Designing a minibinder against bacterial shikimate dehydrogenase

The surface this binder covers on bacterial shikimate dehydrogenase (NADP(+)) is mostly helical, mixing acidic and basic side chains with aromatic and aliphatic ones. All structures and outcomes here are computed, not measured.

Target sequence: MQEISGKTRVVGVFGWPIEHSLSPTMHNAAFAVLGLSWVYVPFPVPPDGLQKALTALPALGVVGVNLTIPHKERAVEHMHRLTPIAEAIGAVNTVHCLPEGLLGDNTDGDGFFRPLQERRYDVYGKNVLLVGAGGAARAVAYTLVQKGIKQLTIANRTLERAEHLADWVRVYGSTVEKVEAISLRDRRRLQVAMEEANLLVNSTSVGMYPHSDEMPPVPPEWLQPNCLVYDLVYNPIETCLLRAARQQGCATLDGVQMLVWQGAIAFERWVGQSPPVATMEAAVRGKLQKT

Starting binder, 91 residues: MEDIDFSGIDPDYLEFAGSIFSNEGEEALFKRQIAFMKKYDEEALEEMLREFRREYERTGSPERAIRAFRRLFRRAPRRIFYGADDRRRRR

Predicted starting complex, target first:
Amino acid sequence: MQEISGKTRVVGVFGWPIEHSLSPTMHNAAFAVLGLSWVYVPFPVPPDGLQKALTALPALGVVGVNLTIPHKERAVEHMHRLTPIAEAIGAVNTVHCLPEGLLGDNTDGDGFFRPLQERRYDVYGKNVLLVGAGGAARAVAYTLVQKGIKQLTIANRTLERAEHLADWVRVYGSTVEKVEAISLRDRRRLQVAMEEANLLVNSTSVGMYPHSDEMPPVPPEWLQPNCLVYDLVYNPIETCLLRAARQQGCATLDGVQMLVWQGAIAFERWVGQSPPVATMEAAVRGKLQKT
Amino acid sequence: MEDIDFSGIDPDYLEFAGSIFSNEGEEALFKRQIAFMKKYDEEALEEMLREFRREYERTGSPERAIRAFRRLFRRAPRRIFYGADDRRRRR
Repeated sequence: MQEISGKTRVVGVFGWPIEHSLSPTMHNAAFAVLGLSWVYVPFPVPPDGLQKALTALPALGVVGVNLTIPHKERAVEHMHRLTPIAEAIGAVNTVHCLPEGLLGDNTDGDGFFRPLQERRYDVYGKNVLLVGAGGAARAVAYTLVQKGIKQLTIANRTLERAEHLADWVRVYGSTVEKVEAISLRDRRRLQVAMEEANLLVNSTSVGMYPHSDEMPPVPPEWLQPNCLVYDLVYNPIETCLLRAARQQGCATLDGVQMLVWQGAIAFERWVGQSPPVATMEAAVRGKLQKT
Repeated sequence: MEDIDFSGIDPDYLEFAGSIFSNEGEEALFKRQIAFMKKYDEEALEEMLREFRREYERTGSPERAIRAFRRLFRRAPRRIFYGADDRRRRR
């Protein structure tokens, strides 16, 4: 690690709690491999401290910060400007301190999508089954409908939340042929959606440590071998869902991919250089495997 | 895709929007945002439309009017997806 000096540039992350964030691991590894005099610092900012902490960033010379739980939505009102995706989603995960003020952005959507591009998976005209209707689902759904998918089915335990997300996505997805919401408890409609899906995305926390023996209630025998299964859970790296999907012959993407790419895109915005994605990914995977 | 339901919306707002947008994509997005809020929170929609018109009359700027409208619209995901009680957790 390079020594801290008066030339050191500072970025970081606000969260509550924050001690388990993997973002410092990946960003500081990136700075080290590129020989940059930058540091990424975790800031344990409580909910009531958000406005004060954001207001302080320019005065401290901080280049920018990421935001995680619980700050993403409330940060929106404190930004001088928002990118179109941050405005649409109503959540900021990336702040850039510019001369004109704080620019709020959201890299979760692009971070989700970039791994698909890297394996040359074309979503145009595809049927997508999205499991979950929370904040991650919102970023995923928005991004997919901007990319020309044919059909989006949102499956959630609470039908009402899936319906709200479907209605919201229709605001932005004028070219999508069909957006529908189903309950995960509606087994007949779920089976149809799974059998038609070219891409299944788990955007829920089901399967995440410490409950890594769980998976979403999507019976693996309904998966078709041509379906790509993408689990946004990154801890554990191999979830029960991903293991079951591979047993059915499906290709898979793990959640480390989105975690790394949402960080890499933020890195590029702050630093202005191509992020060393392979280094960032190796650092995250190495950290997760030691636990 | 569902037909957009504008019933109960003062047609003057839709005509006004059509007269100030130079981009059909932006006008279409504005109308879809109206339809969404009409379904989920008509009281908020009326305030959003009043702020849209007030800002345009004050500045003559379509961009500022759109920003004022969208400032209120971007709170809709939080209100609708998380409910009022979730706002307390994030303050």

Each round makes replacements in the reference, the best binder so far, and is compared with it. The starting binder has no reliably predicted pose on the target.

Round 1. In which direction does Tyr40Leu push binding?

Prediction: Downward. Binder helix 2 loses an aromatic ring and a hydroxyl, but neither version docks convincingly, so contacts cannot explain the drop. Tyr40 stays.

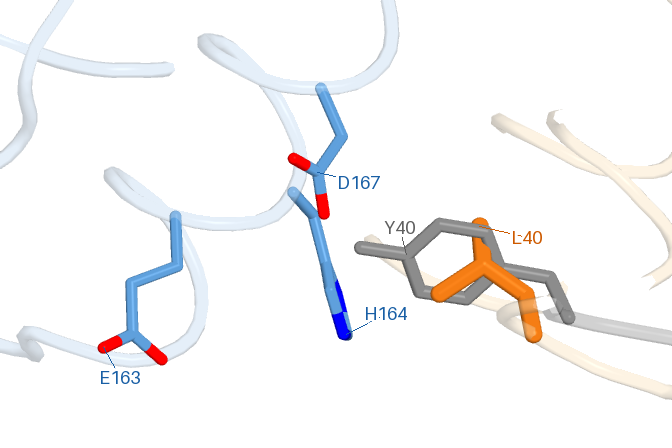
Tyr40Leu beside target Glu163, His164 and Asp167, with the old side chain gray, the new one orange and target residues blue. Each close-up shows one of several predicted models, with close polar atoms joined by dashes; the discussion ignores those that don't recur across predictions.

Round 2. Should I prioritize Pro77Ala?

Prediction: Yes; binding rises greatly. A credible pose appears, although Ala77 only grazes target Trp168. Proline lacks the backbone NH that helices use for hydrogen bonding, so alanine probably helps by steadying binder helix 4. This becomes the reference.

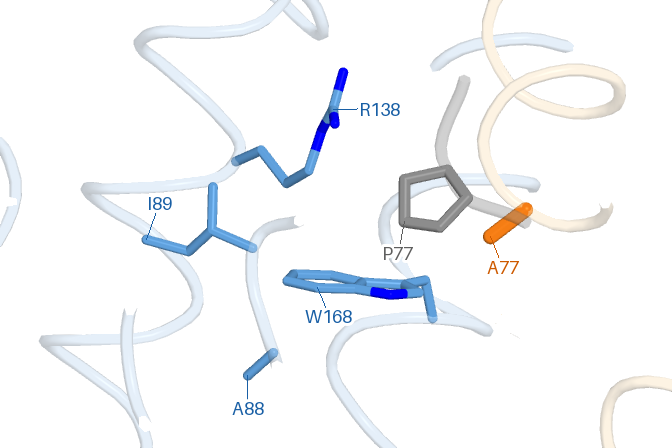
Pro77Ala with target Ala88, Ile89, Arg138 and Trp168.

Round 3. Could you tell me whether Phe36Tyr + Arg78Lys is likely to hurt the interaction?

Prediction: Yes, it likely does. Tyr36 keeps phenylalanine's contacts with target Asp167, Trp168 and Val171, and Lys78 adds a salt bridge to target Glu73. However, binder Phe81 leaves target His164 and Trp168 for Gly134, and binder Lys39 loses packing against target Asp167. These shifts may outweigh the new bridge. The reference stands.

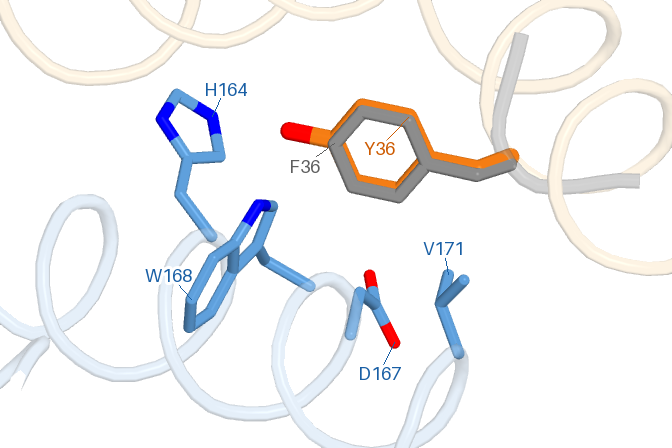
Phe36Tyr with target His164, Asp167, Trp168 and Val171.

Round 4. Briefly: Lys39Arg + Phe73Tyr and binding?

Prediction: The pair impairs it. Arg39 preserves the salt bridge to target Asp167 but brings positive charge near target Arg170. In helix 4, Phe73 rests against target Trp168, whereas the more polar Tyr73 only brushes that area. Either change could be responsible, and neither is kept.

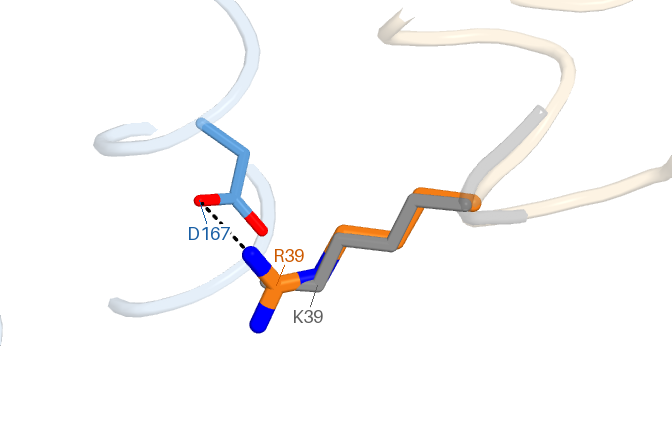
Lys39Arg with target Asp167.

Round 5. Is this binder improved by Arg32Ile + Phe36Trp + Arg78Tyr + Tyr82Asn?

Prediction: It appears not; binding worsens greatly. No dependable pose remains. In the reference, Arg32 hydrogen-bonds to the target's Val171 backbone, which isoleucine's side chain cannot do, and Phe36 lies against target Trp168, where tryptophan may be too bulky. Arg78 and Tyr82 both touch target Glu73. Blame cannot be divided, and all four are discarded.

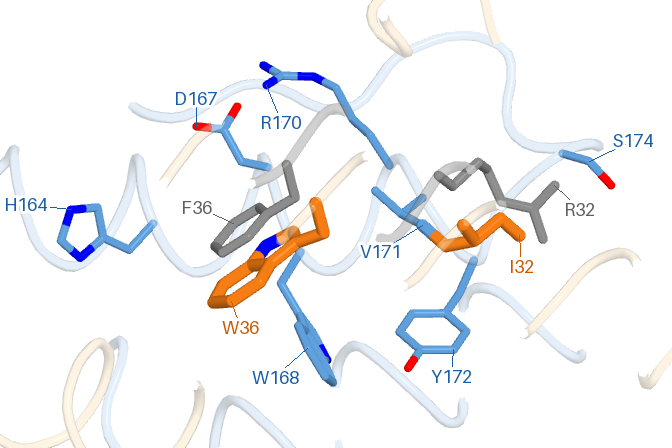
Phe36Trp and Arg32Ile with target His164, Asp167, Trp168, Arg170, Val171, Tyr172 and Ser174.

Round 6. In which direction does Arg74Gln push binding?

Prediction: Nowhere; it stays about level. Both side chains, in helix 4, lie against target Glu87 and Gly90. Glutamine trades the Glu87 salt bridge for a hydrogen bond to that residue's backbone, and binder Gln33 gains one to target Tyr172, perhaps balancing the loss. Arg74 stays.

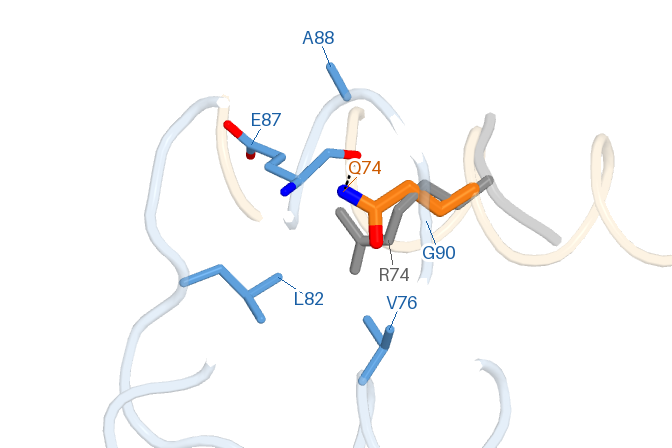
Arg74Gln with target Val76, Leu82, Glu87, Ala88 and Gly90.

Round 7. Should I prioritize Tyr82Lys?

Prediction: Yes; binding rises. Tyr82 hydrogen-bonds to target Glu73 and Arg138, while Lys82 has no lasting partner. Farther along helix 4, binder Arg87 gains a salt bridge to target Glu160, though binder Arg88 nears the like-charged target Arg161. The helix may settle better without the ring, but the contacts leave this uncertain. Lys82 joins the reference.

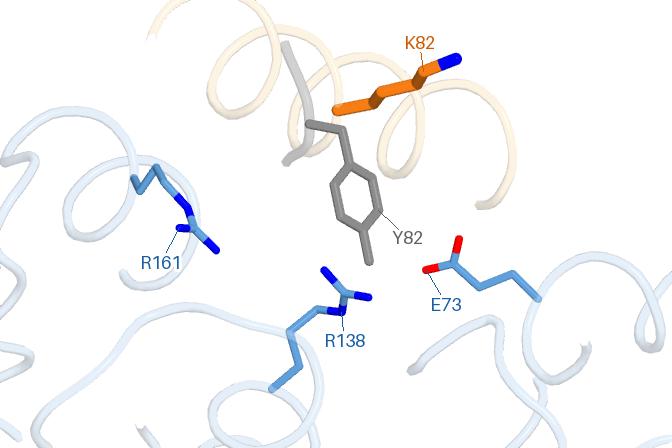
Tyr82Lys with target Glu73, Arg138 and Arg161.

Round 8. Could you tell me whether Ala28Glu is likely to hurt the interaction?

Prediction: No, it probably stays the same. Neither side chain at this helix 2 position engages the target. Binder Arg32 exchanges its hydrogen bond to the target's Val171 backbone for contact with Ser174, at no apparent cost. Ala28 stays.

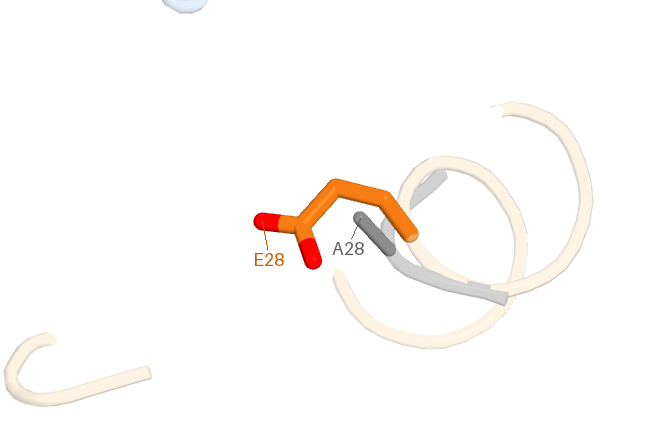
Ala28Glu, with no target residue near enough to draw.

Round 9. Briefly: Arg32Glu + Phe81Pro and binding?

Prediction: The pair impairs it severely. The model no longer places the binder reliably. Glutamate cannot donate Arg32's hydrogen bond to the target backbone. Proline removes a ring that sits against target Arg138, His164 and Trp168, and probably distorts helix 4 too. Both are dropped.

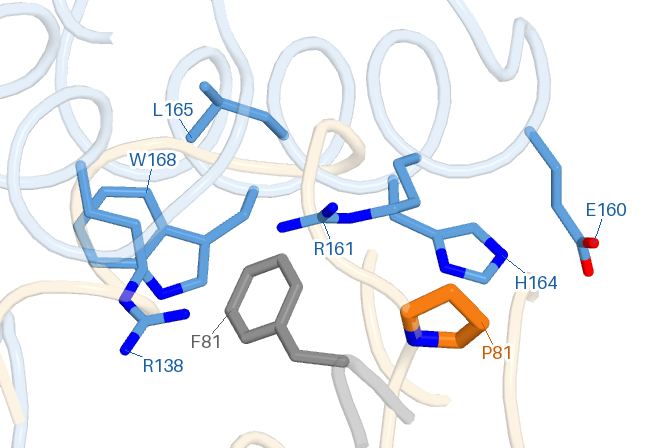
Phe81Pro, laid onto the earlier design's pose, with target Arg138, Glu160, Arg161, His164, Leu165 and Trp168.

Round 10. Is this binder improved by Leu29Lys + Arg32Gln + Phe36Tyr + Ile80Val?

Prediction: It appears not; binding falls sharply. In helix 2, Lys29 keeps leucine's contact with target Val171 but loses Tyr172, and Gln32 loses the backbone hydrogen bond. Tyr36 leaves target Val171 and hydrogen-bonds to His164, which Val80 touches just as isoleucine does. Polar groups may suit the greasy Val171 patch poorly, though no replacement is isolated. The reference stands.

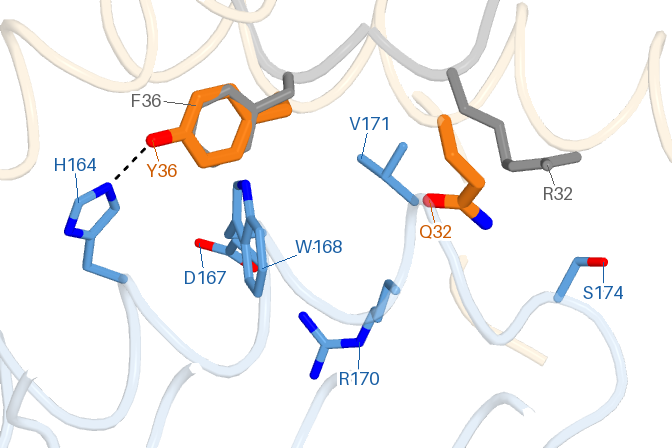
Phe36Tyr and Arg32Gln with target His164, Asp167, Trp168, Arg170, Val171 and Ser174.

Round 11. In which direction does Phe36Gln + Tyr40Ala + Arg74Lys + Phe81Asn push binding?

Prediction: Steeply downward. Docking becomes unreliable. Three rings covering the target helix around His164, Asp167 and Trp168 disappear together, along with Tyr40's hydrogen bond to Asp167. That seems a likelier cause than Lys74, which retains the charge that pairs with target Glu87. None is kept.

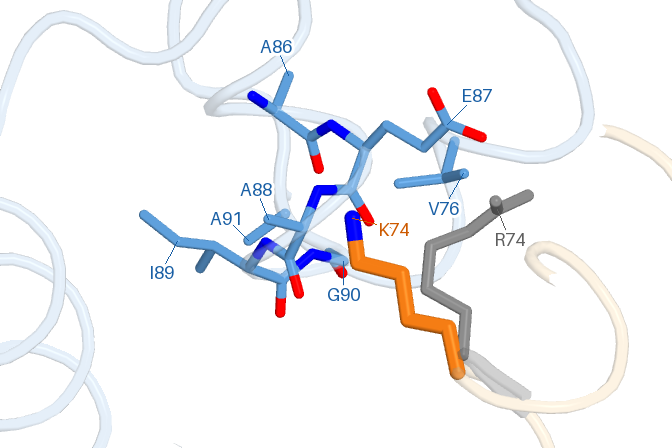
Arg74Lys, laid onto the earlier design's pose, with target Val76 and Ala86 through Ala91.

Round 12. Should I prioritize Arg32Leu + Arg74Asn + Phe81Met + Ala84Gly?

Prediction: No; binding falls. Leu32 still touches target Val171 but cannot hydrogen-bond to it. Asn74 swaps the salt bridge with target Glu87 for a backbone hydrogen bond and loses target Val76 and Gly90. Met81 keeps phenylalanine's partners and adds target Leu165. Gly84 gives up light contacts with target Glu160 and Arg161 and may loosen helix 4. The losses seem to dominate, and the reference stands.

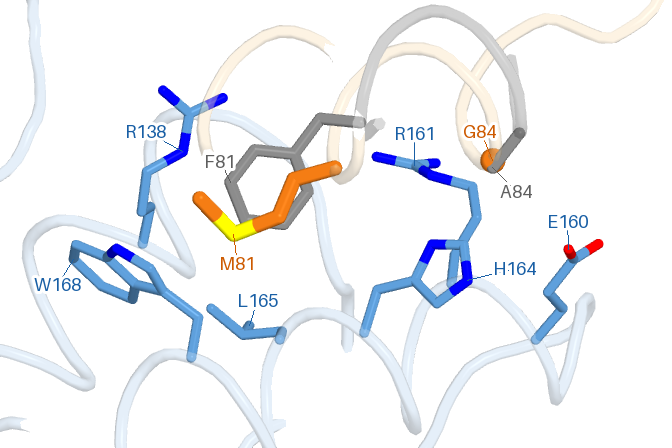
Phe81Met and Ala84Gly with target Arg138, Glu160, Arg161, His164, Leu165 and Trp168.

Round 13. Could you tell me whether Arg78Asn + Phe81Leu is likely to hurt the interaction?

Prediction: No, it should actually help. Asn78 abandons the salt bridge to target Glu73 and hydrogen-bonds to target Arg138 and the Gly90 backbone. Leu81 retains the ring's partners and adds target Leu165. Binder Arg74 gains a bridge to target Glu77, and the binder's Ile80 backbone bonds to target His164, while binder Asp85 and Arg87 lose their bridges. The smaller side chains may let helix 4 seat more snugly. Both enter the reference.

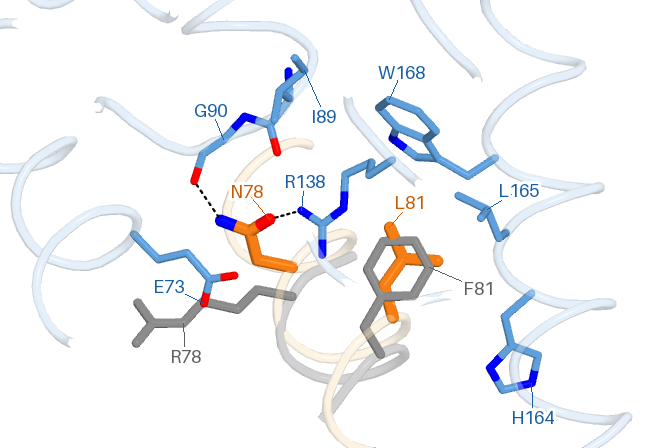
Phe81Leu and Arg78Asn with target Glu73, Ile89, Gly90, Arg138, His164, Leu165 and Trp168.

Round 14. Briefly: Arg87Glu and binding?

Prediction: Essentially no effect. Binder Arg87, late in helix 4, no longer holds target Glu160, and glutamate finds no partner either. That probably explains why reversing the charge is tolerated. Arg87 stays.

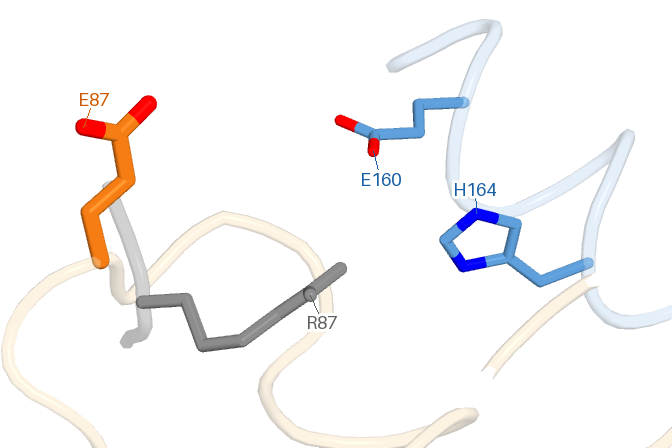
Arg87Glu with target Glu160 and His164.

Round 15. Is this binder improved by Gln33Met + Met48Ala + Ile80Val + Arg87Lys?

Prediction: It appears so. Gln33 only skims target Val171 and Tyr172, whereas nonpolar Met33 settles against the Tyr172 ring. Binder Leu29 and Phe73 also gain contact with target Val171. Val80 preserves isoleucine's interactions with target His164, and binder positions 48 and 87 remain without partners. Better hydrophobic coverage is a plausible cause, though no single replacement can claim it. All four are carried forward.

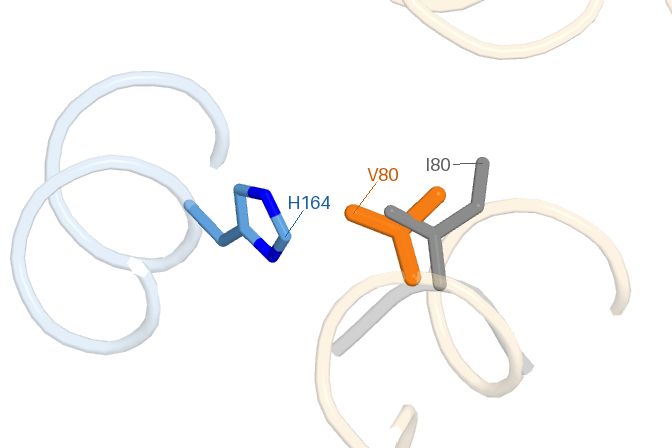
Ile80Val with target His164.

Round 16. In which direction does Ile9Val push binding?

Prediction: Neither way, to any real extent. This trims one carbon from a binder loop residue that has no stable target contact before or after. Ile9 stays.

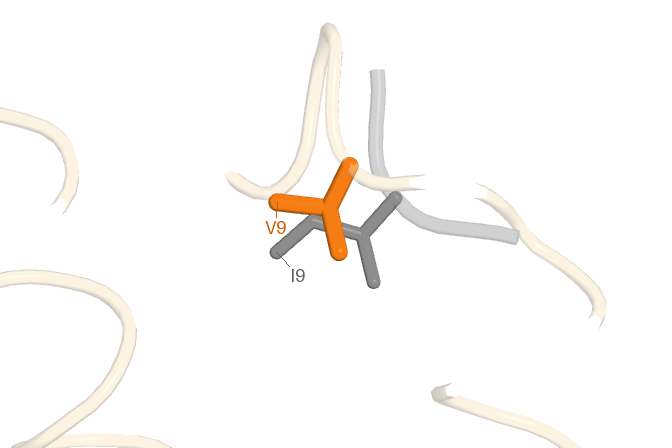
Ile9Val, with no target residue within drawing range.

Round 17. Should I prioritize Glu46Asp?

Prediction: No particular reason; binding is about unchanged. Neither acid, in binder helix 3, engages the target. Binder Arg88 comes near the like-charged target Arg157 without evident penalty. Glu46 stays.

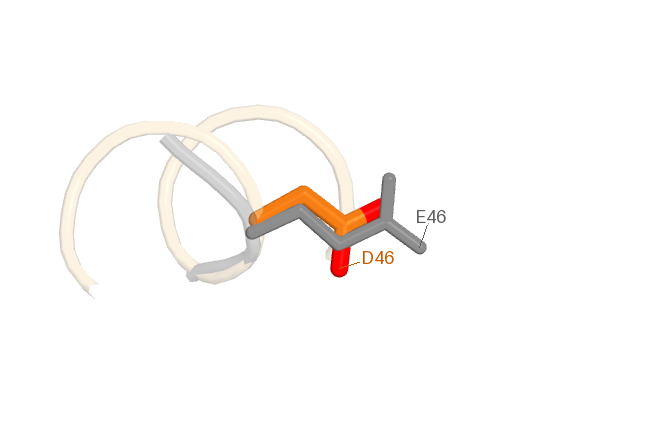
Glu46Asp, with no target residue close enough to show.

The best design overall comes from round 15. It carries Gln33Met + Met48Ala + Pro77Ala + Arg78Asn + Ile80Val + Phe81Leu + Tyr82Lys + Arg87Lys, has a confidently modelled interface, and is predicted to bind far better than the start.

Final binder: MEDIDFSGIDPDYLEFAGSIFSNEGEEALFKRMIAFMKKYDEEALEEALREFRREYERTGSPERAIRAFRRLFRRAANRVLKGADDKRRRR

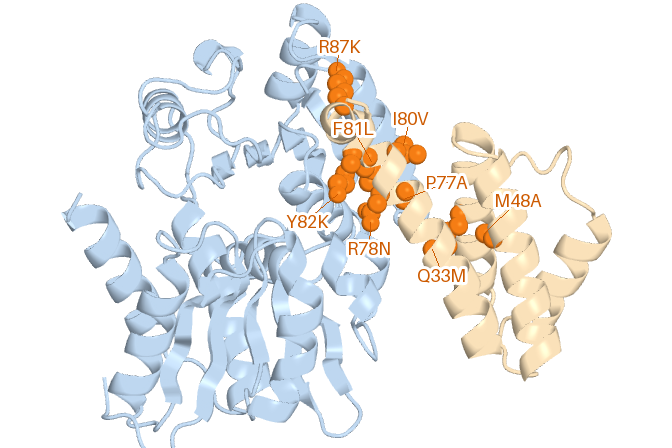
The final complex, with the target pale blue, the binder pale orange and side chains that differ from the start as orange spheres.

What does this target want? The predictions favor nonpolar coverage of its helix from His164 to Tyr172, supplied by binder helices 2 and 4. Binder Leu29, Met33 and Phe73 cover target Val171 and Tyr172, while binder Phe36 and Leu81 meet target Trp168. Binder Tyr40 and Val80 lie against target His164.

Around that core, the favored designs place polar partners. Binder Arg32 donates a hydrogen bond to the target's Val171 backbone, binder Lys39 and Tyr40 engage target Asp167, and the short binder Asn78 bonds to target Arg138. Binder Arg74 and Arg75 pair with target Glu77, although glutamine at 74 does about as well in an earlier reference. Alanine is preferred to proline at binder position 77 and lysine to tyrosine at 82, while the replacements tried alone at 9, 28, 46 and 87 matter little.

The predictions argue against proline within helix 4, stripping the rings from binder positions 36 and 40, and adding polar groups at 29, 36 or 73. Most of these warnings rest on combined replacements, so they apply less firmly to any one residue.